# A nanobody against ribosomal protein uL23

The target is large ribosomal subunit protein uL23 from the Patescibacteria group: MKLRPVLTEKSMSEAKKGNYTFFVERNMNKRQIRKMIEDVFGVKVVKVRTMNIVGEVRRTNTGKKRTIKPKKKAIVTLEGKDKIDLFGEVKK

The starting binder is a 116-residue nanobody: EVQLVESGGGLVQPGRSLTLSCAASGFTISGNLMGWYRQAPGKQRELVAAIIESETMYADSVKGRFTISRDNAKNSIYLQMNSLRPEDTALYYCAAKDLDTGPNYWGQGTQVTVSS

Predicted starting complex, target first:
Amino acid sequence: MKLRPVLTEKSMSEAKKGNYTFFVERNMNKRQIRKMIEDVFGVKVVKVRTMNIVGEVRRTNTGKKRTIKPKKKAIVTLEGKDKIDLFGEVKK
Amino acid sequence: EVQLVESGGGLVQPGRSLTLSCAASGFTISGNLMGWYRQAPGKQRELVAAIIESETMYADSVKGRFTISRDNAKNSIYLQMNSLRPEDTALYYCAAKDLDTGPNYWGQGTQVTVSS
């Protein structure tokens, strides 16, 4: 099971506001997402929002077929003034 | 044992370029979060650039001048630093995070000094 930080200009702008964005496994619920992020980054999460990103098949400008796999995106808000350092220590 | 070894630092004039390298051993960089941090004397360590899969991010102060890249075959990441400024002077650290288990790994750092 792999947590993946979303590294886009929009997600980084939201991180400055205290809202951190990740891709997670589609079968995870908000409680599981909260615990995983708290464990991996050593922070306290007060809110988790999730969005299912539907998969699709797209054509490129050259006509090649591209399949976009369905994903679940999570946006977490931290307690107080906590910040996620992408390389933060893990609690033992 | 995980080891990250930085190289490529040095003294350069403003406006010049440098390429930093970080070779990893005991840790596979593919699929994991890799990045560069820097710390100037008397300042807090700051994230400069990060890469995971095909996605990259940069600190605002280096955007457009620095490029992070990855070579999975050499198990290495790179930082191409163009248009260097005196404020880029710092000790640059390679960092890795195991997103499955959570631990961080850090290199010893390579010094970059930008001065006339």

The site is mostly loop. One target stretch, L3 to T8, faces the binder's CDR2. Another, D85 to V90, sets target F87 among binder L33, Y37, L47, A95, K97, N104 and W106. Target V40 and F41, on a nearby helix, meet CDR3. Numbering runs sequentially along each chain and follows no antibody scheme.

All structures and outcomes here are computed, with a prediction rather than an assay deciding each verdict. Each round applies script-chosen mutations to the incumbent, the best design so far.

## CDR2 and CDR3 against the target backbone

Round 1. The A50->R + A96->G + G102->D + N104->V variant is predicted to bind more weakly than the incumbent. Binder N104 lies against target F87 and hydrogen-bonds to the backbone of F87 and G88, while the other original residues only graze the target. The variant has no reliable placement, and the blame cannot be assigned to any one mutation.

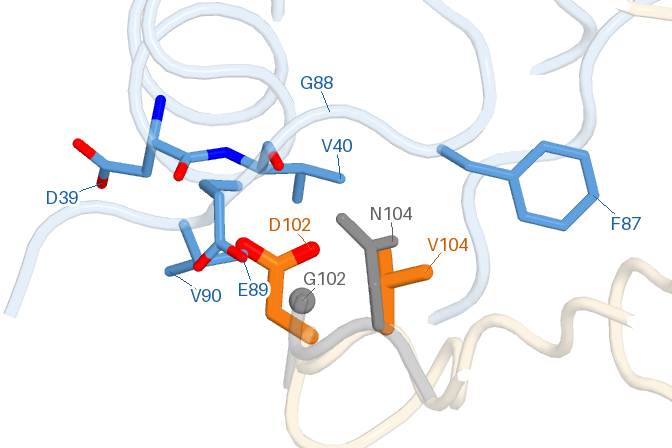
N104->V and G102->D, overlaid on the earlier pose near target V40, F87 and G88, with old side chains gray, new ones orange and target residues blue. Throughout, dashed lines are the polar contacts of just the one model drawn; some don't hold up in repeat predictions, and the text doesn't count them.

Round 2. For E55->L, the predicted binding verdict is unfavorable. In CDR2, E55 hydrogen-bonds to the backbone of target L7, which a leucine side chain cannot do. No convincing complex emerges, perhaps because leucine gives up that bond without gaining packing in return.

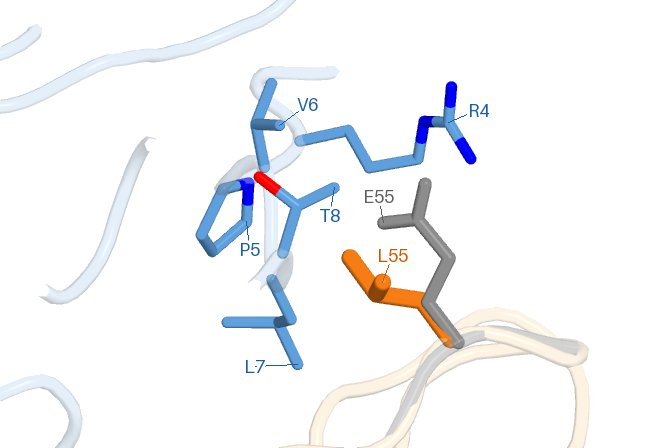
E55->L, overlaid on the earlier pose beside target R4 through T8.

Round 3. Given K97->I, the variant is expected to fall short of the incumbent in binding. K97 in CDR3 rests against target F41 and F87 and hydrogen-bonds to the backbone of target V40 and G88. With isoleucine the docking becomes uncertain, suggesting that this position needs length and a polar tip.

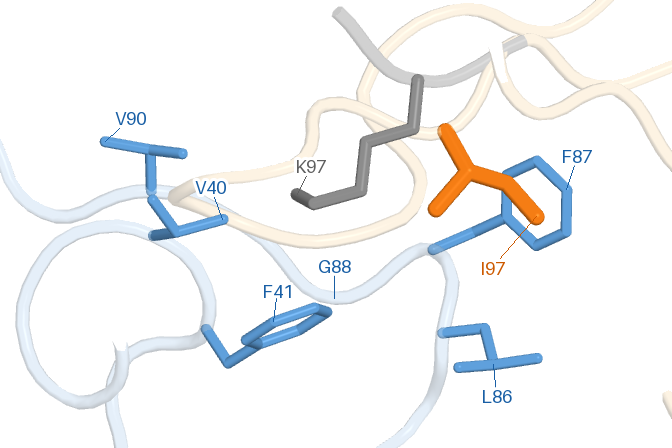
K97->I, overlaid on the earlier pose among target V40, F41, F87 and G88.

Round 4. The E53->Q + E55->I + K97->I + P103->L variant is predicted to bind less well than the incumbent. It removes the charge behind binder E53's salt bridge to target R4, along with the hydrogen-bonding groups of binder E55 and K97. Binder P103 has no lasting contact to lose. No clear pose results, and K97->I alone could account for that.

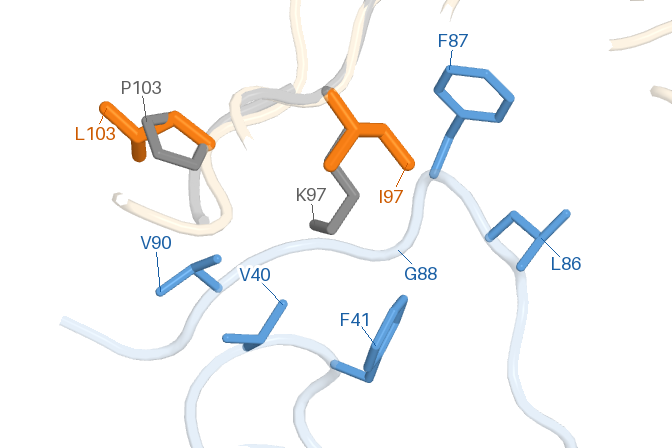
K97->I and P103->L, overlaid on the earlier pose near target V40, F41 and F87.

Round 5. Looking at T56->E, the computed binding verdict is neutral. Either side chain at this CDR2 position only brushes target L7. Binder K97 and N104 lose their hydrogen bonds to target G88 at no apparent cost, and the incumbent stays.

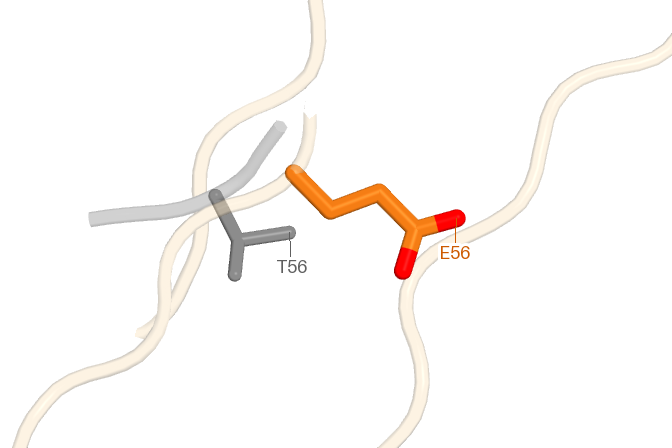
T56->E, with no target residue near enough to draw.

Round 6. With I52->T + E55->D + D100->P, the variant is expected to trail the incumbent in binding. Binder I52 sits against target R4 and L7, and threonine offers less nonpolar surface there. Aspartate may be too short to keep binder E55's bond to target L7, while proline restricts CDR3 where it skims target M1 and K2. Without a dependable pose, these explanations remain guesses.

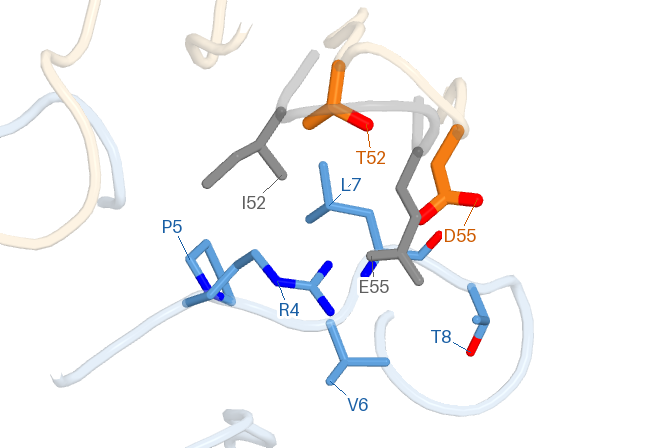
E55->D and I52->T beside target R4 through T8.

Round 7. The T56->Y variant is predicted to bind on par with the incumbent and is not kept. Even this large ring makes only glancing contact with target L7, as threonine does. Binder position 56 seems peripheral enough to accept either charge or bulk.

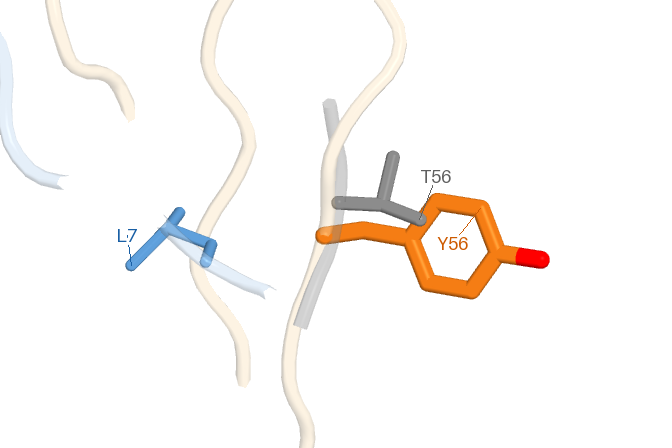
T56->Y beside target L7.

Round 8. For N32->Q + E55->Y + T101->I + G102->F, the modelled binding verdict is unfavorable. Binder N32, T101 and G102 lie at the fringe of the site, so the main contact at stake is again binder E55's bond to target L7. The variant cannot be placed with confidence, and the tyrosine's effect is inseparable from the added bulk elsewhere.

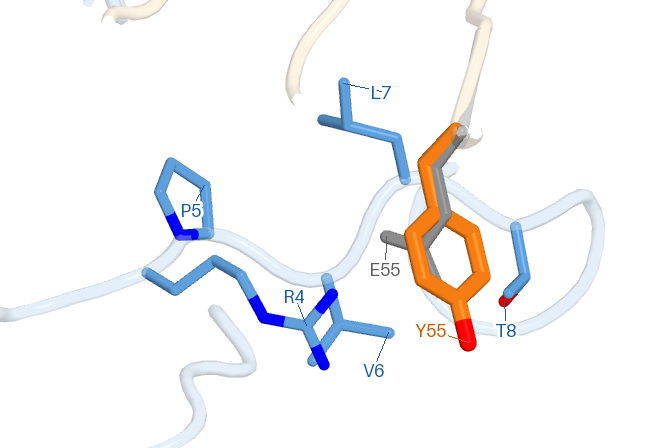
E55->Y, overlaid on the earlier pose along target R4 through T8.

Round 9. Given G102->R, the variant is expected to equal the incumbent in binding. The arginine reaches from CDR3 to lie against target V40, which glycine hardly meets. Binder E55 gains a salt bridge to target R4, while binder K97 loses its bond to target G88. The changes apparently even out, and glycine stays.

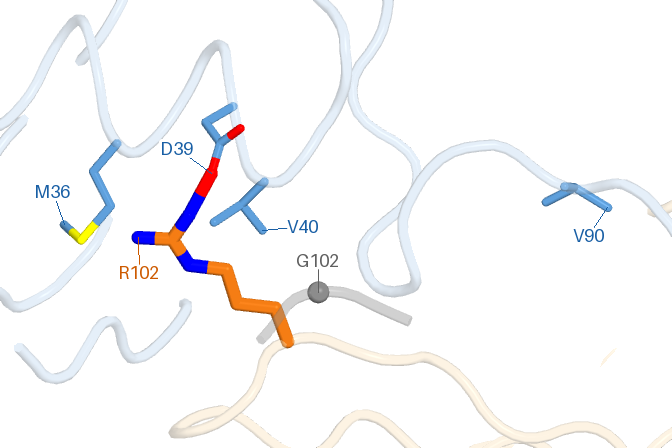
G102->R near target M36, D39, V40 and V90.

## Around the target's N-terminal loop

Round 10. The I52->V variant is predicted to bind more strongly and becomes the incumbent. Valine is one carbon smaller but keeps the packing against target R4 and L7. Binder E55 gains a salt bridge to target R4, and binder K97 loses its bond to target G88. The same exchange accompanies the neutral G102->R, so the contacts alone do not explain the gain.

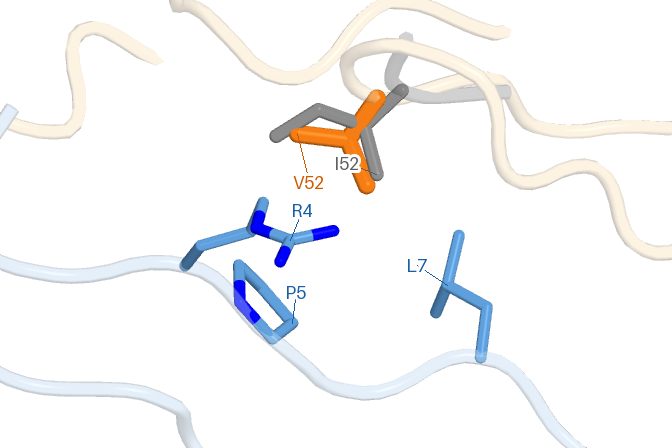
I52->V beside target R4, P5 and L7.

Round 11. Looking at G31->K + E53->A + N104->G, the predicted binding verdict is unfavorable. In the incumbent, E53 leans on target M1 and R4, N104 packs and hydrogen-bonds at target F87, and G31 just reaches target M1. The variant's placement is uncertain. Trimming side chains against both target loops plausibly costs contact, and the new lysine may sit poorly by the target's basic N-terminus.

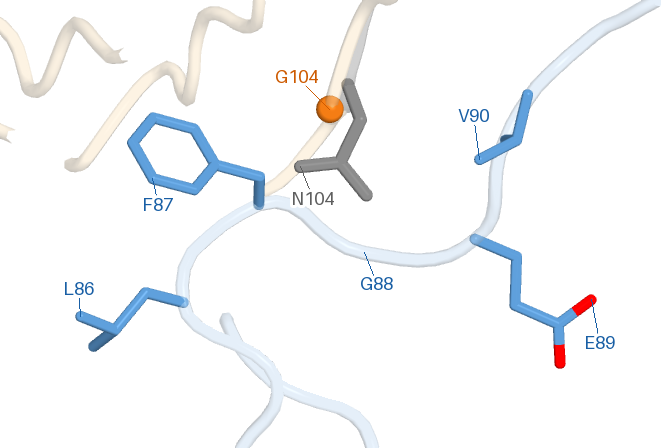
N104->G beside target L86 through V90.

Round 12. With E53->D + E55->M + T56->A + M57->I, the variant is expected to surpass the incumbent in binding, and the whole set is carried forward. Binder D53 forms a salt bridge with target R4. Binder M55 trades glutamate's polar links to target R4 and L7 for packing against target V6 and F23. Binder I57 keeps methionine's contacts with target L7 and M12 and adds T8, while binder A56 stays marginal.

Elsewhere, the backbone of binder G31 bonds to target R4, and binder D100 meets target K2. Binder Y37 loses its bond to target D85, and binder L47 and V52 lose their packing against target F87 and R4, respectively. My reading is that flexible methionine reaches a nonpolar patch that branched leucine may miss, while aspartate takes over the charge pairing. No mutation is isolated, though.

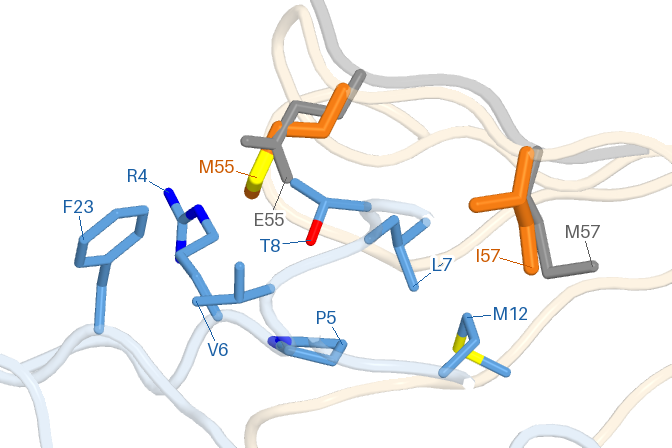
E55->M and M57->I near target V6, L7, T8, M12 and F23.

## CDR3 and the pocket around target F87

Round 13. The K97->R variant is predicted to bind far more weakly than the incumbent. Lysine here lies against target V40 and F41, whereas arginine lies against target F87 and bonds to the backbone of L86. Binder M55, D100 and W106 also lose their packing against target F23, K2 and V90, respectively. In this background, the larger head group may disturb the fit across the interface.

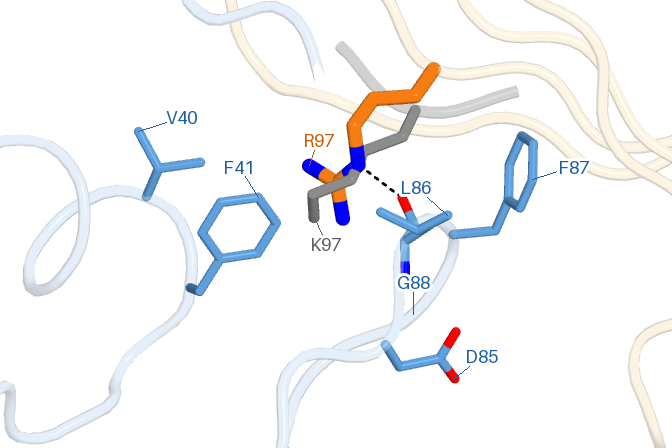
K97->R among target V40, F41, L86 and F87.

Round 14. For D100->R, the computed binding verdict is favorable, and the incumbent takes it on. Binder D100 packs and forms a salt bridge with target K2, whereas arginine merely grazes target V40. The contacts do not explain the improvement, although salt bridges at an exposed rim often contribute little.

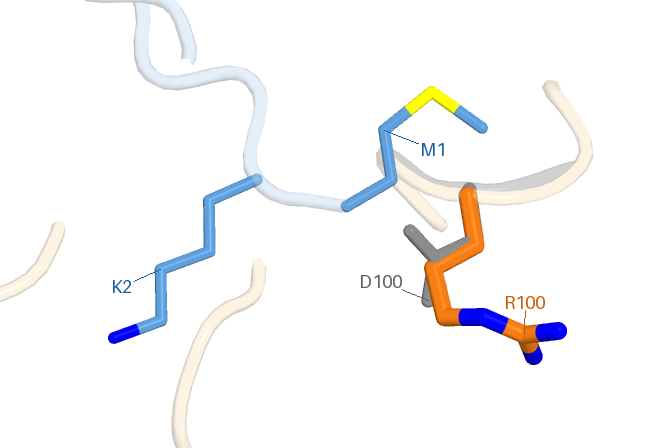
D100->R with target M1 and K2.

Round 15. Given L33->T + A50->V + I51->L, the variant is expected to fall far short of the incumbent in binding. L33 in CDR1 nestles against target P5, L86 and F87. Binder A50 also meets that ring, while binder I51 scarcely reaches target L7. No credible pose remains. Threonine may thin the pocket's nonpolar lining and valine may crowd it, but their effects are not separated.

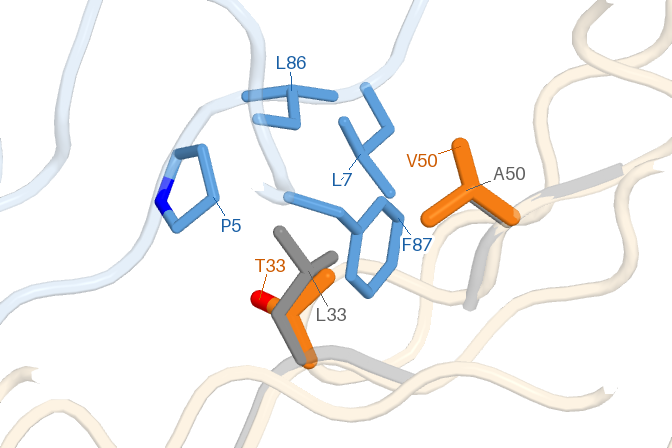
L33->T and A50->V, overlaid on the earlier pose near target P5, L86 and F87.

Round 16. The L99->W variant is predicted to show much weaker binding than the incumbent. L99 in CDR3 rests on target P5, and with tryptophan the complex is no longer well defined. Both residues are hydrophobic, so the indole's size or shape is the likely problem.

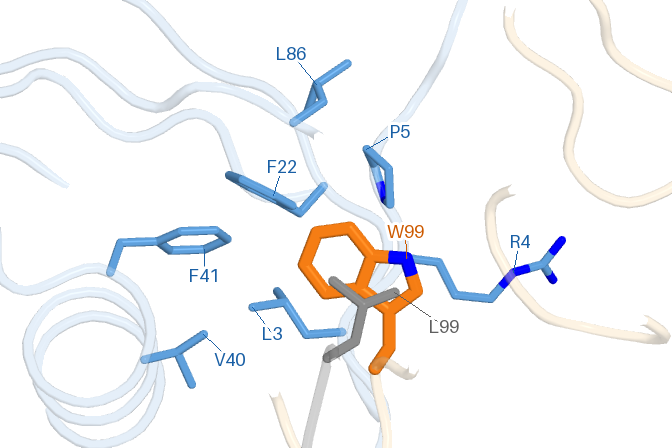
L99->W near target L3, P5, V40 and F41.

Round 17. Looking at S30->D + K97->R + N104->V, the predicted binding verdict is favorable, and this becomes the incumbent. Like lysine, binder R97 lies against target F41 and bonds to the backbone of V40, but it also bonds to the backbone of target D85, L86 and G88. A guanidinium group is well suited to bridging carbonyls in this way. Binder V104 keeps asparagine's packing against target F87, binder position 30 has no persistent contact before or after, and binder L33 loses its packing against target P5.

Since K97->R alone fares so poorly in round 13, context evidently matters. The nearby valine may let arginine settle differently, but S30->D and the inherited D100->R could also contribute.

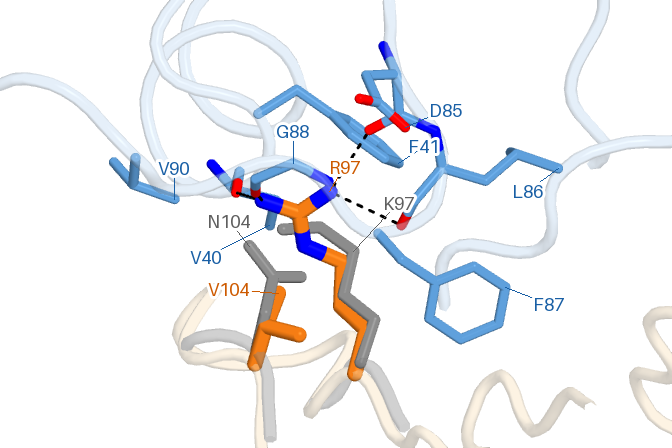
K97->R and N104->V among target V40, F41 and D85 through G88.

Round 18. With A50->Y + V52->D + M55->V + L99->W, the variant is expected to lag far behind the incumbent in binding. Each mutation alters a nonpolar contact: binder A50 with target F87, binder V52 with target L7, binder M55 with target V6, L7 and F23, and binder L99 with target P5. There is no trustworthy pose. The tryptophan may be sufficient cause, though bulk at 50, charge at 52 and shorter reach at 55 could add to it.

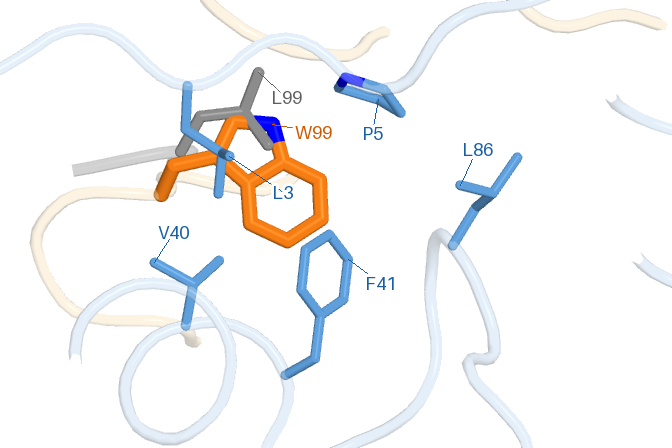
L99->W, overlaid on the earlier pose near target L3, P5 and F41.

Round 19. The L33->S variant is predicted to bind far more weakly than the incumbent. Binder L33 presses against target L86 and F87, and small, polar serine offers little to either. This mutation alone leaves the docking unresolved, suggesting that the leucine is an important wall of the pocket.

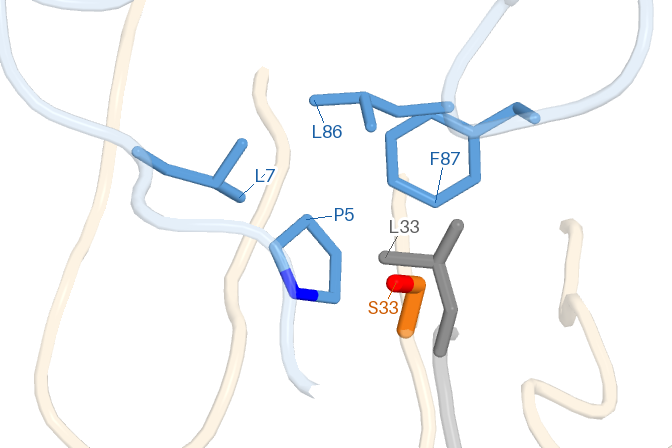
L33->S near target P5, L7, L86 and F87.

## The interface as a whole

The best design is the one from round 17, which has a confidently modelled interface and is predicted to bind far better than the start. It carries S30->D + I52->V + E53->D + E55->M + T56->A + M57->I + K97->R + D100->R + N104->V.

Its sequence is: EVQLVESGGGLVQPGRSLTLSCAASGFTIDGNLMGWYRQAPGKQRELVAAIVDSMAIYADSVKGRFTISRDNAKNSIYLQMNSLRPEDTALYYCAARDLRTGPVYWGQGTQVTVSS

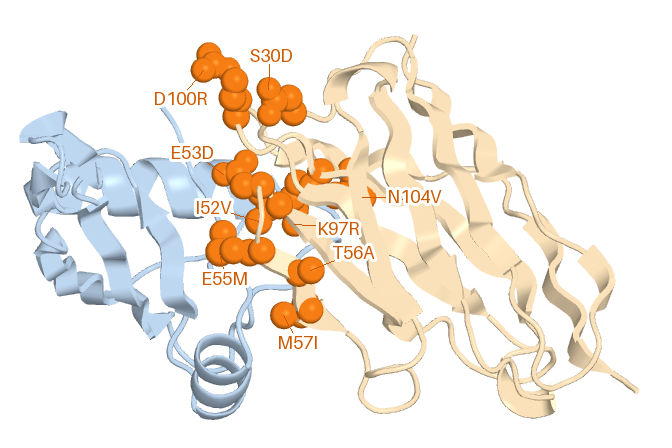
The final complex, with the target pale blue, the binder pale orange and side chains that differ from the start as orange spheres.

The predictions favor a hydrophobic pocket around target F87, built from binder L33, Y37, L47, A50, A95, V104 and W106. Beside it, they favor a long hydrogen-bond donor at binder position 97 to reach the target backbone. Lysine serves, and arginine is preferred only in the company of other mutations.

Along the target's N-terminal loop, the favored binder has valine at 52 against target L7, an acid at 53 for target R4, and leucine at 99 on target P5. Methionine at 55 and isoleucine at 57, supported only as part of a set, extend the packing to target F23 and M12. At the rim, binder position 56 is permissive, and arginine is favored over aspartate at 100.

Single mutations argue against a small polar residue at binder position 33, isoleucine at 97, a bulky aromatic at 99, and replacing the glutamate at 55 with leucine alone. Bulk at 50 and polarity at 52 also look unfavorable in the predictions, though that evidence comes only from combinations.